The target was a MoaD/ThiS family protein from Actinomycetota.

Target sequence, possibly a single domain of the protein: MATVRIPPPLRSETAGEPEIAASGETVRGVLGDVAARFPALGRQVMSEGEVARFVNVYVGGEDIRTLSGLDTPVEEGTTIILLPAVAGGLD

Starting nanobody binder, numbered sequentially along the chain: QVQLVESGGGLAQAGGSLRLSCAASGRTSSIASMAWFRQPPGKEREFVAAGIWVFDMTYYADSVKGRFTISRDNAKNTVYLQMNSLKPEDTAVYYCAASRKYALIREEDYQYWGQGTQVTVSS

Computed backbone of the complex, before any changes:
């Protein structure tokens, strides 16, 4: 099982839960599990089969865009963090 | 611009505690996250802890989980690293870092850095 940490702006979609347990062998699998149980959160995080532009996904503290994206492996006990993206592209 | 100044380093015995402080000044309203990194003798600098205060989120390296706590003073632009149950392996120069974006473990995501403070833990 992996732990998915939910930032406050998204917690209304998980009934206030700051963290949820999810299963999957990749980030895609884990987010699919999350979306199946929390459809509104899934719609916020995923768009057209990809991570939504306003959300960043971290595995072990690293942005998955610097790893293998949605195909990034997820091991037992891995922490996945969802954070709002910085708007405006100033980075 | 943002300036960061660390303090609170020094000598501790194994099992002891130290509290580091990082005071931020300048255009601090642009800071979205702050972190501590450390450089042990003869090794590359490594991530210790990060905080994203607007979301009440913290993240820790596995080697310090349960022993170190990152926090901040709500009234001041000061971030702390409370280091408990210190080990000789914690000996390092500790650096405070700040980012204009929500950053975690990657050094390259931090734009502002302090000069570092030495922590030495004897066995």
């Amino acid at each position: 099982m992996a732990t998915v940490r939910i930032p406050p702006p998204l917690r209304s979609e998980t009934a206030g839960e700051p963290e949820i347990a999810a299963s999957g062998e990749t980030v895609r699998g884990v987010l699919g599990d999350v979306a199946a149980r929390f459809p509104a959160l899934g719609r916020q995080v995923m768009s057209e089969g990809e991570v939504a532009r306003f959300v960043n996904v971290y595995v072990g503290g690293e942005d998955i865009r610097t790893l293998s994206g949605l195909d990034t492996p997820v091991e037992e006990g891995t922490t996945i963090i969802l954070l709002p993206a910085v708007a405006g592209g100033l980075d | 611009q943002v300036q960061l100044v660390e303090s609170g380093g020094g000598l501790a015995q194994a099992g002891g505690s130290l509290r580091l402080s990082c005071a931020a000044s300048g255009r601090t309203s642009s800071i979205a996250s702050m972190a501590w990194f450390r450089q042990p003798p003869g090794k590359e600098r490594e991530f210790v802890a990060a905080g994203i205060w607007v979301f009440d989120m913290t993240y820790y390296a596995d080697s310090v989980k349960g022993r170190f706590t990152i926090s901040r003073d709500n009234a001041k632009n000061t971030v702390y690293l409370q280091m408990n149950s210190l080990k000789p392996e914690d000996t390092a120069v500790y650096y405070c870092a700040a980012s204009r974006k929500y950053a975690l473990i990657r050094e390259e995501d931090y734009q502002y850095w302090g000069q570092g403070t030495q922590v030495t833990v004897s066995s």

All structures and outcomes described here were computed rather than measured, and real binding may differ from these predictions.

The first mutant of the binder combined V54R and D56E in CDR2 with R106K in CDR3. V54 and D56 had made no lasting contact with the target, and R106 had only grazed target T66. The predicted outcome for engagement of the target was an improvement, and this mutant became the running best. K106 lay against target E62, R54 brushed target V86, and binder Y102 also gained contact with V86, while E56 had no consistent partner. A lysine beside an acidic residue may have helped, although no single mutation could be credited.

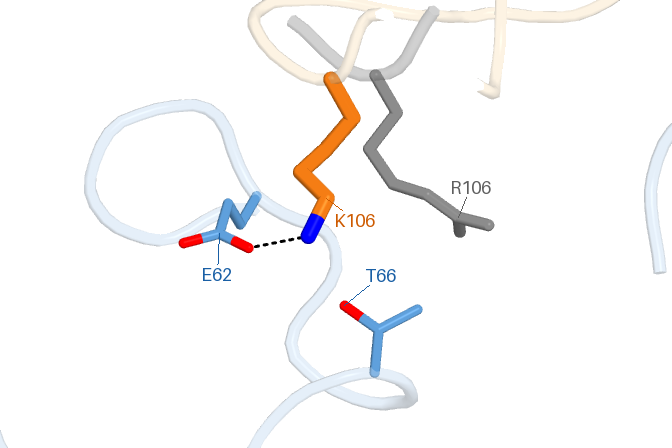
R106K beside target E62 and T66, with the old side chain in gray, the new one in orange and target residues in blue. Each close-up shows one of several predicted models, with close polar atoms joined by dashes; some don't hold up in repeat predictions, and the text doesn't count them.

The next mutant carried M57W, L104Y and K106R. M57 had rested on target R5, P7, I81 and L83, L104 on target Y58 and G61, and K106 on target E62. In this model, the mutations appeared to leave the binder far worse at binding, with no reliable placement on the target. Since R106 had been tolerated in the starting design, suspicion fell on the larger aromatic side chains at 57 and 104.

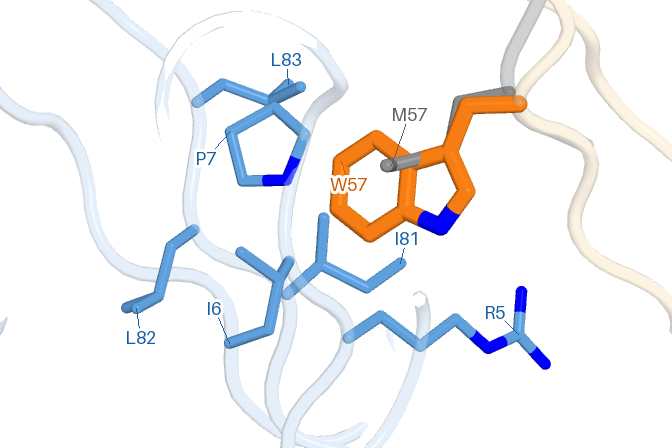
M57W laid onto the earlier design's pose, with target R5, P7, I81 and L83.

Y102R, I105E and K106M altered CDR3. Y102 had hydrogen-bonded to target Y58 through backbone and touched target V86. I105 had shared a backbone-to-backbone hydrogen bond with target G61 and contacted both G61 and E62, the latter alongside K106. The mutations left the predicted hold on the target far looser than that of the running best. No convincing complex emerged. Adding a negative charge and removing a positive one beside target E62 may have been unfavorable.

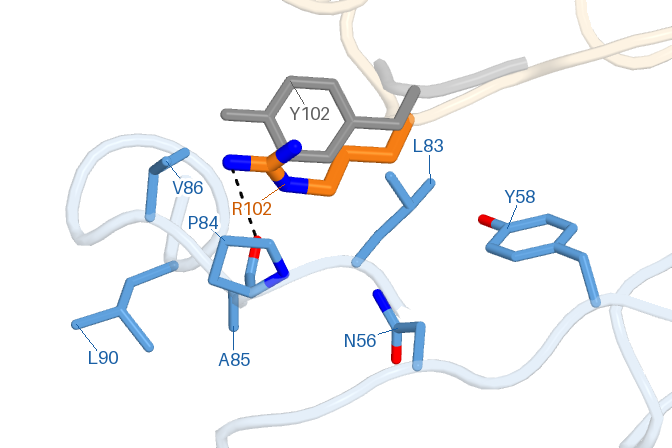
Y102R near target Y58, L83, P84 and V86.

T58P and L104Q replaced a threonine that had made a backbone hydrogen bond to target R5 and the leucine lying on target Y58 and G61. Set against the running best, this mutant was predicted to be a much weaker binder, and its position on the target was unresolved. Proline could have disturbed the backbone bond, and glutamine could have been too polar for the face of the target's tyrosine.

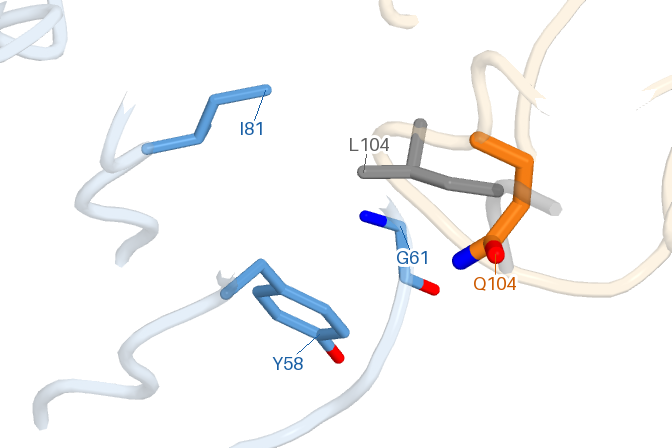
L104Q near target Y58, G61 and I81.

I105Q alone changed the residue that had bonded to target G61 and leaned on G61 and E62. The computed outcome for engagement was a loss. Q105 still touched G61 but lacked the backbone bond and the E62 contact, while binder Y102 picked up target P84. Isoleucine branches at its β-carbon, which favors an extended backbone, and the flexible glutamine probably supported the local geometry less well.

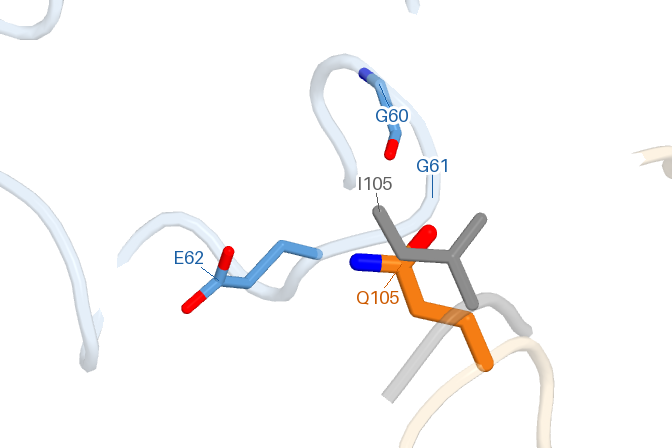
I105Q beside target G60, G61 and E62.

Y59F, K101R and I105T followed. Y59 had covered target G60, G61, T79 and I81, K101 had lacked a stable partner, and I105 had engaged target G61 and E62. The model suggested a binder about as good as the running best, which was retained. F59 kept all but the T79 contact, R101 skimmed target A85 and A87, and binder Y102 exchanged target V86 for P84 and A87. T105 lost E62 but hydrogen-bonded to the backbone of G61. An aromatic ring at 59 and β-branching at 105 may have preserved the essentials.

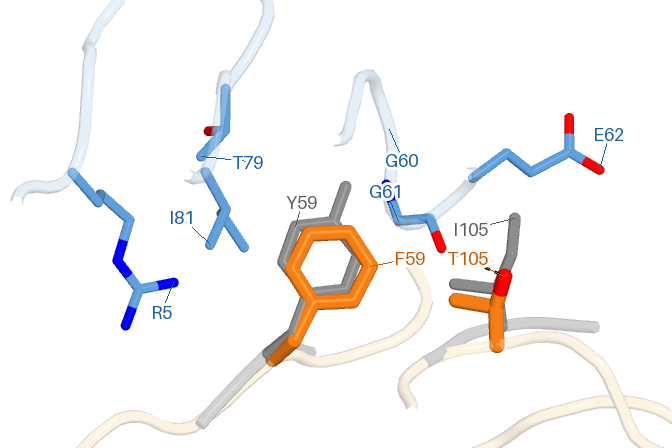
Y59F and I105T with target G60, G61, E62, T79 and I81.

M57G, Y102E and L104I changed the methionine spanning target R5, P7, I81 and L83, the tyrosine at target Y58 and V86, and the leucine at target Y58 and G61. The modelled hold became much looser, and no binding arrangement could be trusted. Glycine removed a whole hydrophobic side chain, a plausible cause, although the other mutations may have contributed.

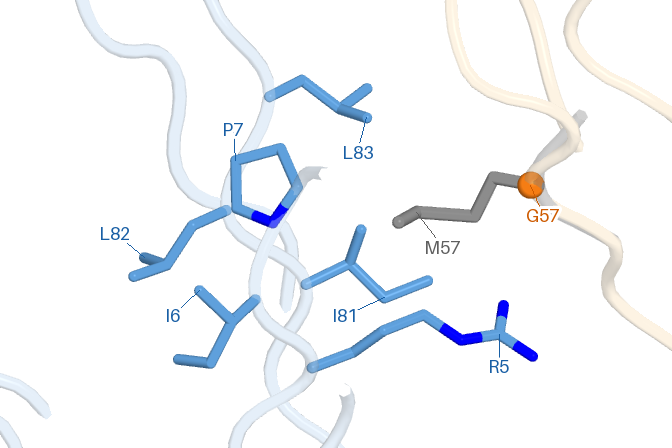
M57G with target R5, P7, I81 and L83.

In the mutant carrying I52W, T58D and I105L, the original residues had respectively touched target L83, bonded to target R5, and engaged target G61 and E62. It was a far weaker predicted binder than the running best, without a dependable position on the target. Crowding by tryptophan and the loss of β-branching at 105 were possible explanations that could not be separated.

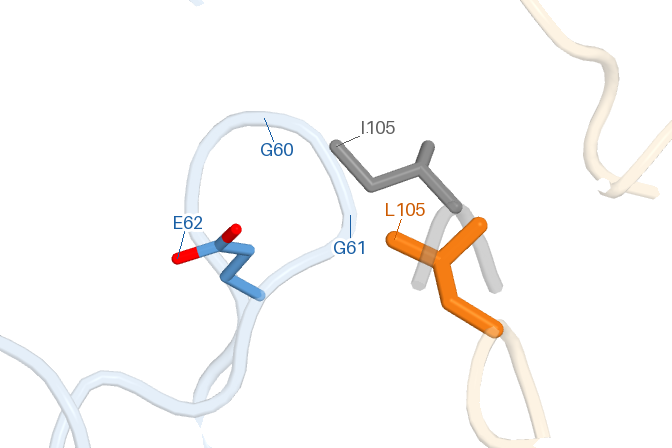
I105L beside target G60, G61 and E62.

I105P placed proline where isoleucine had contacted target G61 and E62 and paired its backbone with G61. The predicted result for engagement was a large loss, and the model found no credible complex. Proline lacks an amide hydrogen and restricts the chain, so it probably disrupted that pairing.

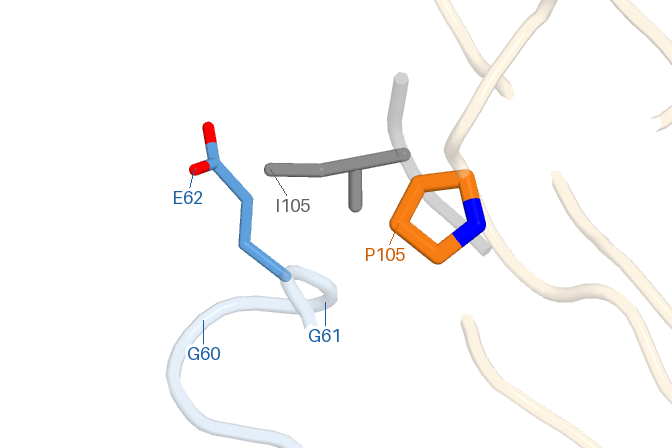
I105P beside target G60, G61 and E62.

M57I, Y59D and L104M altered the residues lying, respectively, on target R5, P7, I81 and L83, on target G60, G61, T79 and I81, and on target Y58 and G61. In this model, the binder appeared much worse at binding and could not be placed with confidence. Y59D was the most drastic change chemically, putting a small charged group where a ring had covered the target's glycines, but its effect was not isolated.

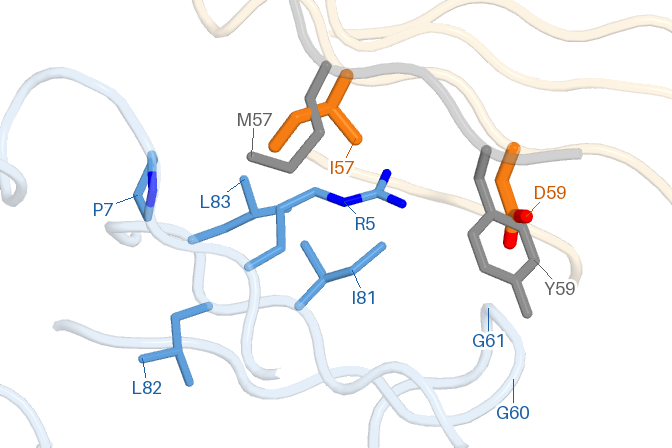
M57I and Y59D with target P7, G60, G61, I81 and L83.

Y102P replaced the tyrosine that had bonded to target Y58 and touched target V86. It left the predicted hold tighter and was carried forward in the running best. P102 kept the V86 contact without the hydrogen bond, and contact with target P8 passed from binder F55 to E56. The contacts did not readily explain the gain; proline may have stiffened CDR3 in a suitable shape.

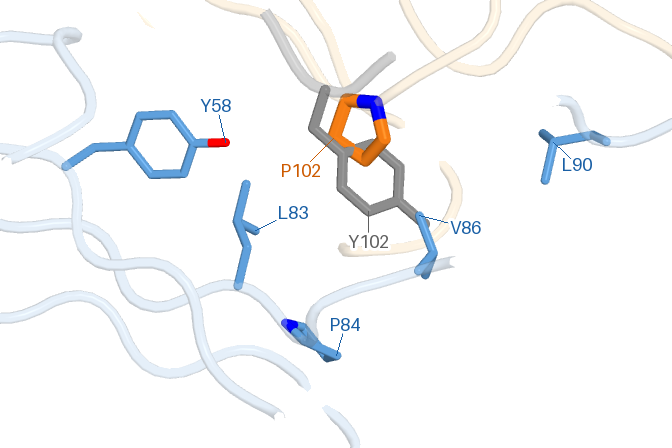
Y102P near target Y58, L83, P84 and V86.

Y59D was then paired with L104H. In the running best, Y59 had hydrogen-bonded to the backbone of target G60 and contacted G60, G61 and T79, while L104 had rested on target Y58 and G61. This mutant was computed to be a far weaker binder, with no well-defined complex. Both mutations put more polar groups at packing sites, and either could have been responsible.

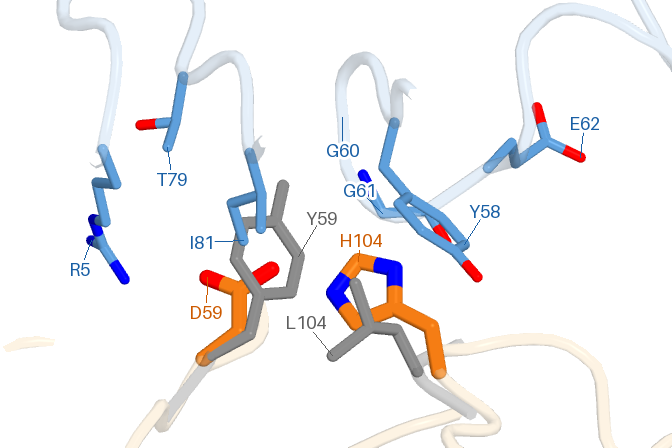
Y59D and L104H laid onto the earlier design's pose, with target Y58, G60, G61 and T79.

I105V shortened the side chain that had lain against target G61 and E62. The predicted outcome for engagement was essentially no change, and the running best stood. V105 contacted G61 but not E62, and binder M57 gained target I6. As with threonine, the retained β-branch seemed to matter more than length.

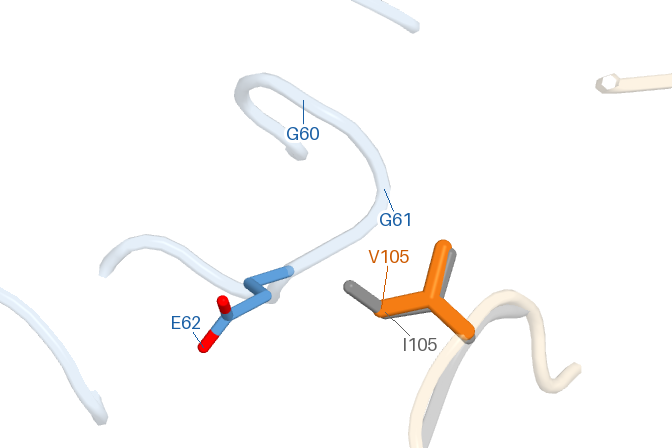
I105V beside target G60, G61 and E62.

L104F was next combined with I105V, at positions that had touched target Y58 and G61, and target G61 and E62, respectively. In this model, the pair appeared to leave the binder better at binding, and both entered the running best. F104 kept the leucine's contacts and reached target I81 and L83, while V105 touched G61 and E62. Binder M57 gained target I6, and P102 lost target V86. Because I105V alone had been neutral, the gain probably came from phenylalanine covering more hydrophobic surface. The earlier tyrosine at 104 differed by only a hydroxyl, so either that group or its companion mutations may have caused that mutant's loss.

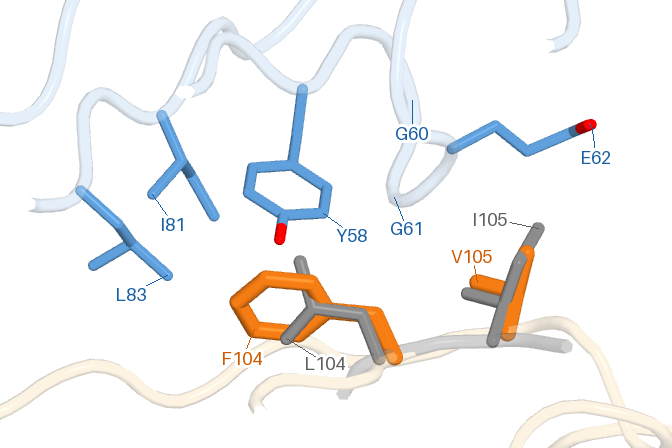
L104F and I105V with target Y58, G61, E62, I81 and L83.

I52V in CDR2 was combined with S99G and Q111D in CDR3. I52 had by then only grazed target L83, and the other two had made no persistent contact. The mutations left the modelled hold tighter than that of the running best, and all three were kept. None of the new residues touched the target consistently, so the contacts offered no explanation; an indirect effect on loop shape was possible.

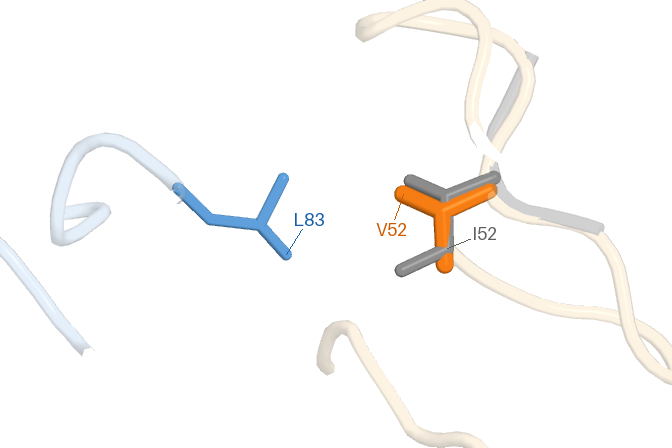
I52V near target L83.

T58I changed the residue whose backbone had hydrogen-bonded to target R5. Set against the running best, it was predicted to be a roughly equivalent binder and was not adopted. I58 kept the bond, suggesting that the threonine hydroxyl was dispensable.

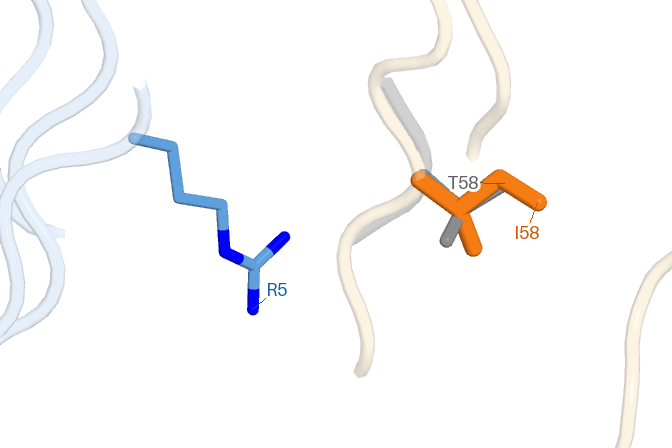
T58I beside target R5.

F55V reduced the aromatic side chain that had spread over target P9, L83, P84 and V86. The computed outcome for engagement was a large loss, and F55 was retained. V55 reached only L83 and P84, and neighboring binder E56 lost both its contact with target P8 and a salt bridge to target R11. The ring probably both covered the hydrophobic patch and held the loop in position.

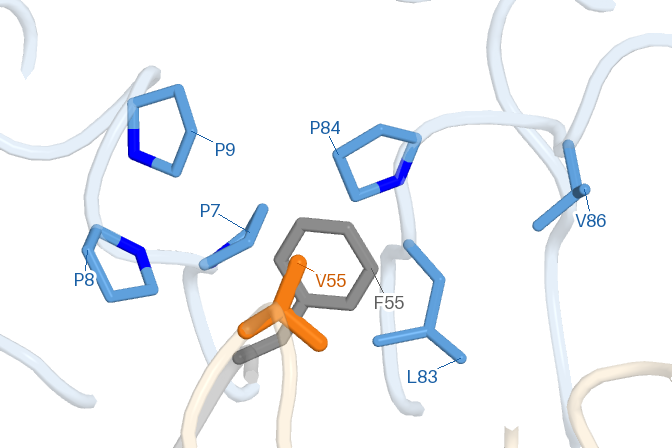
F55V with target P8, P9, L83, P84 and V86.

The best design overall carried I52V, V54R, D56E, S99G, Y102P, L104F, I105V, R106K and Q111D. Its interface was modelled with confidence, and it was predicted to bind far better than the starting design.

Final binder sequence: QVQLVESGGGLAQAGGSLRLSCAASGRTSSIASMAWFRQPPGKEREFVAAGVWRFEMTYYADSVKGRFTISRDNAKNTVYLQMNSLKPEDTAVYYCAAGRKPAFVKEEDYDYWGQGTQVTVSS

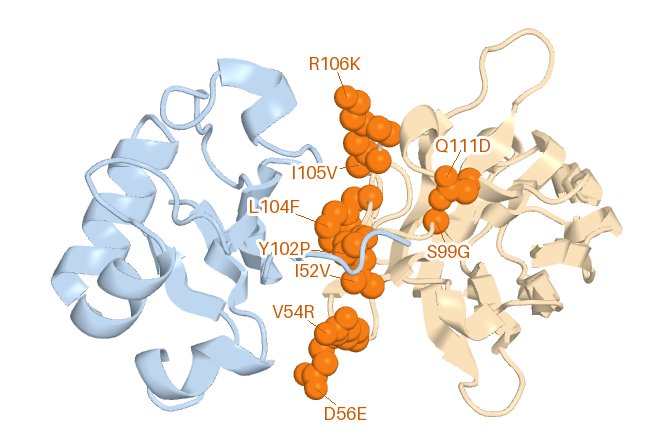
The final complex, with the target in pale blue, the binder in pale orange and side chains that differ from the start as orange spheres.

Overall, the predictions favored hydrophobic coverage of the target's strand residues I81 and L83 and the nearby prolines. Binder F55 supplied a large ring over target P9, L83, P84 and V86, M57 a long, flexible side chain across target R5 to P7, I81 and L83, and F104 a ring over target Y58, G61, I81 and L83. At the target's G60–E62 loop, they favored an aromatic residue at binder position 59 and a β-branched one at 105, whose backbone paired with G61. Binder position 58 contributed a backbone bond to target R5 with either threonine or isoleucine, and proline suited 102, finally resting on target L83. Complementary charges, binder E56 at target R11 and binder K106 at target E62, accompanied the best design but were never tested alone.

The clearest changes to avoid, according to the predictions, were shrinking binder F55 to valine and placing proline or glutamine at 105. Replacing M57, or introducing aspartate at 59, polar residues at 104, proline or aspartate at 58, or tryptophan at 52, was also disfavored, though only in combinations that left the individual causes uncertain.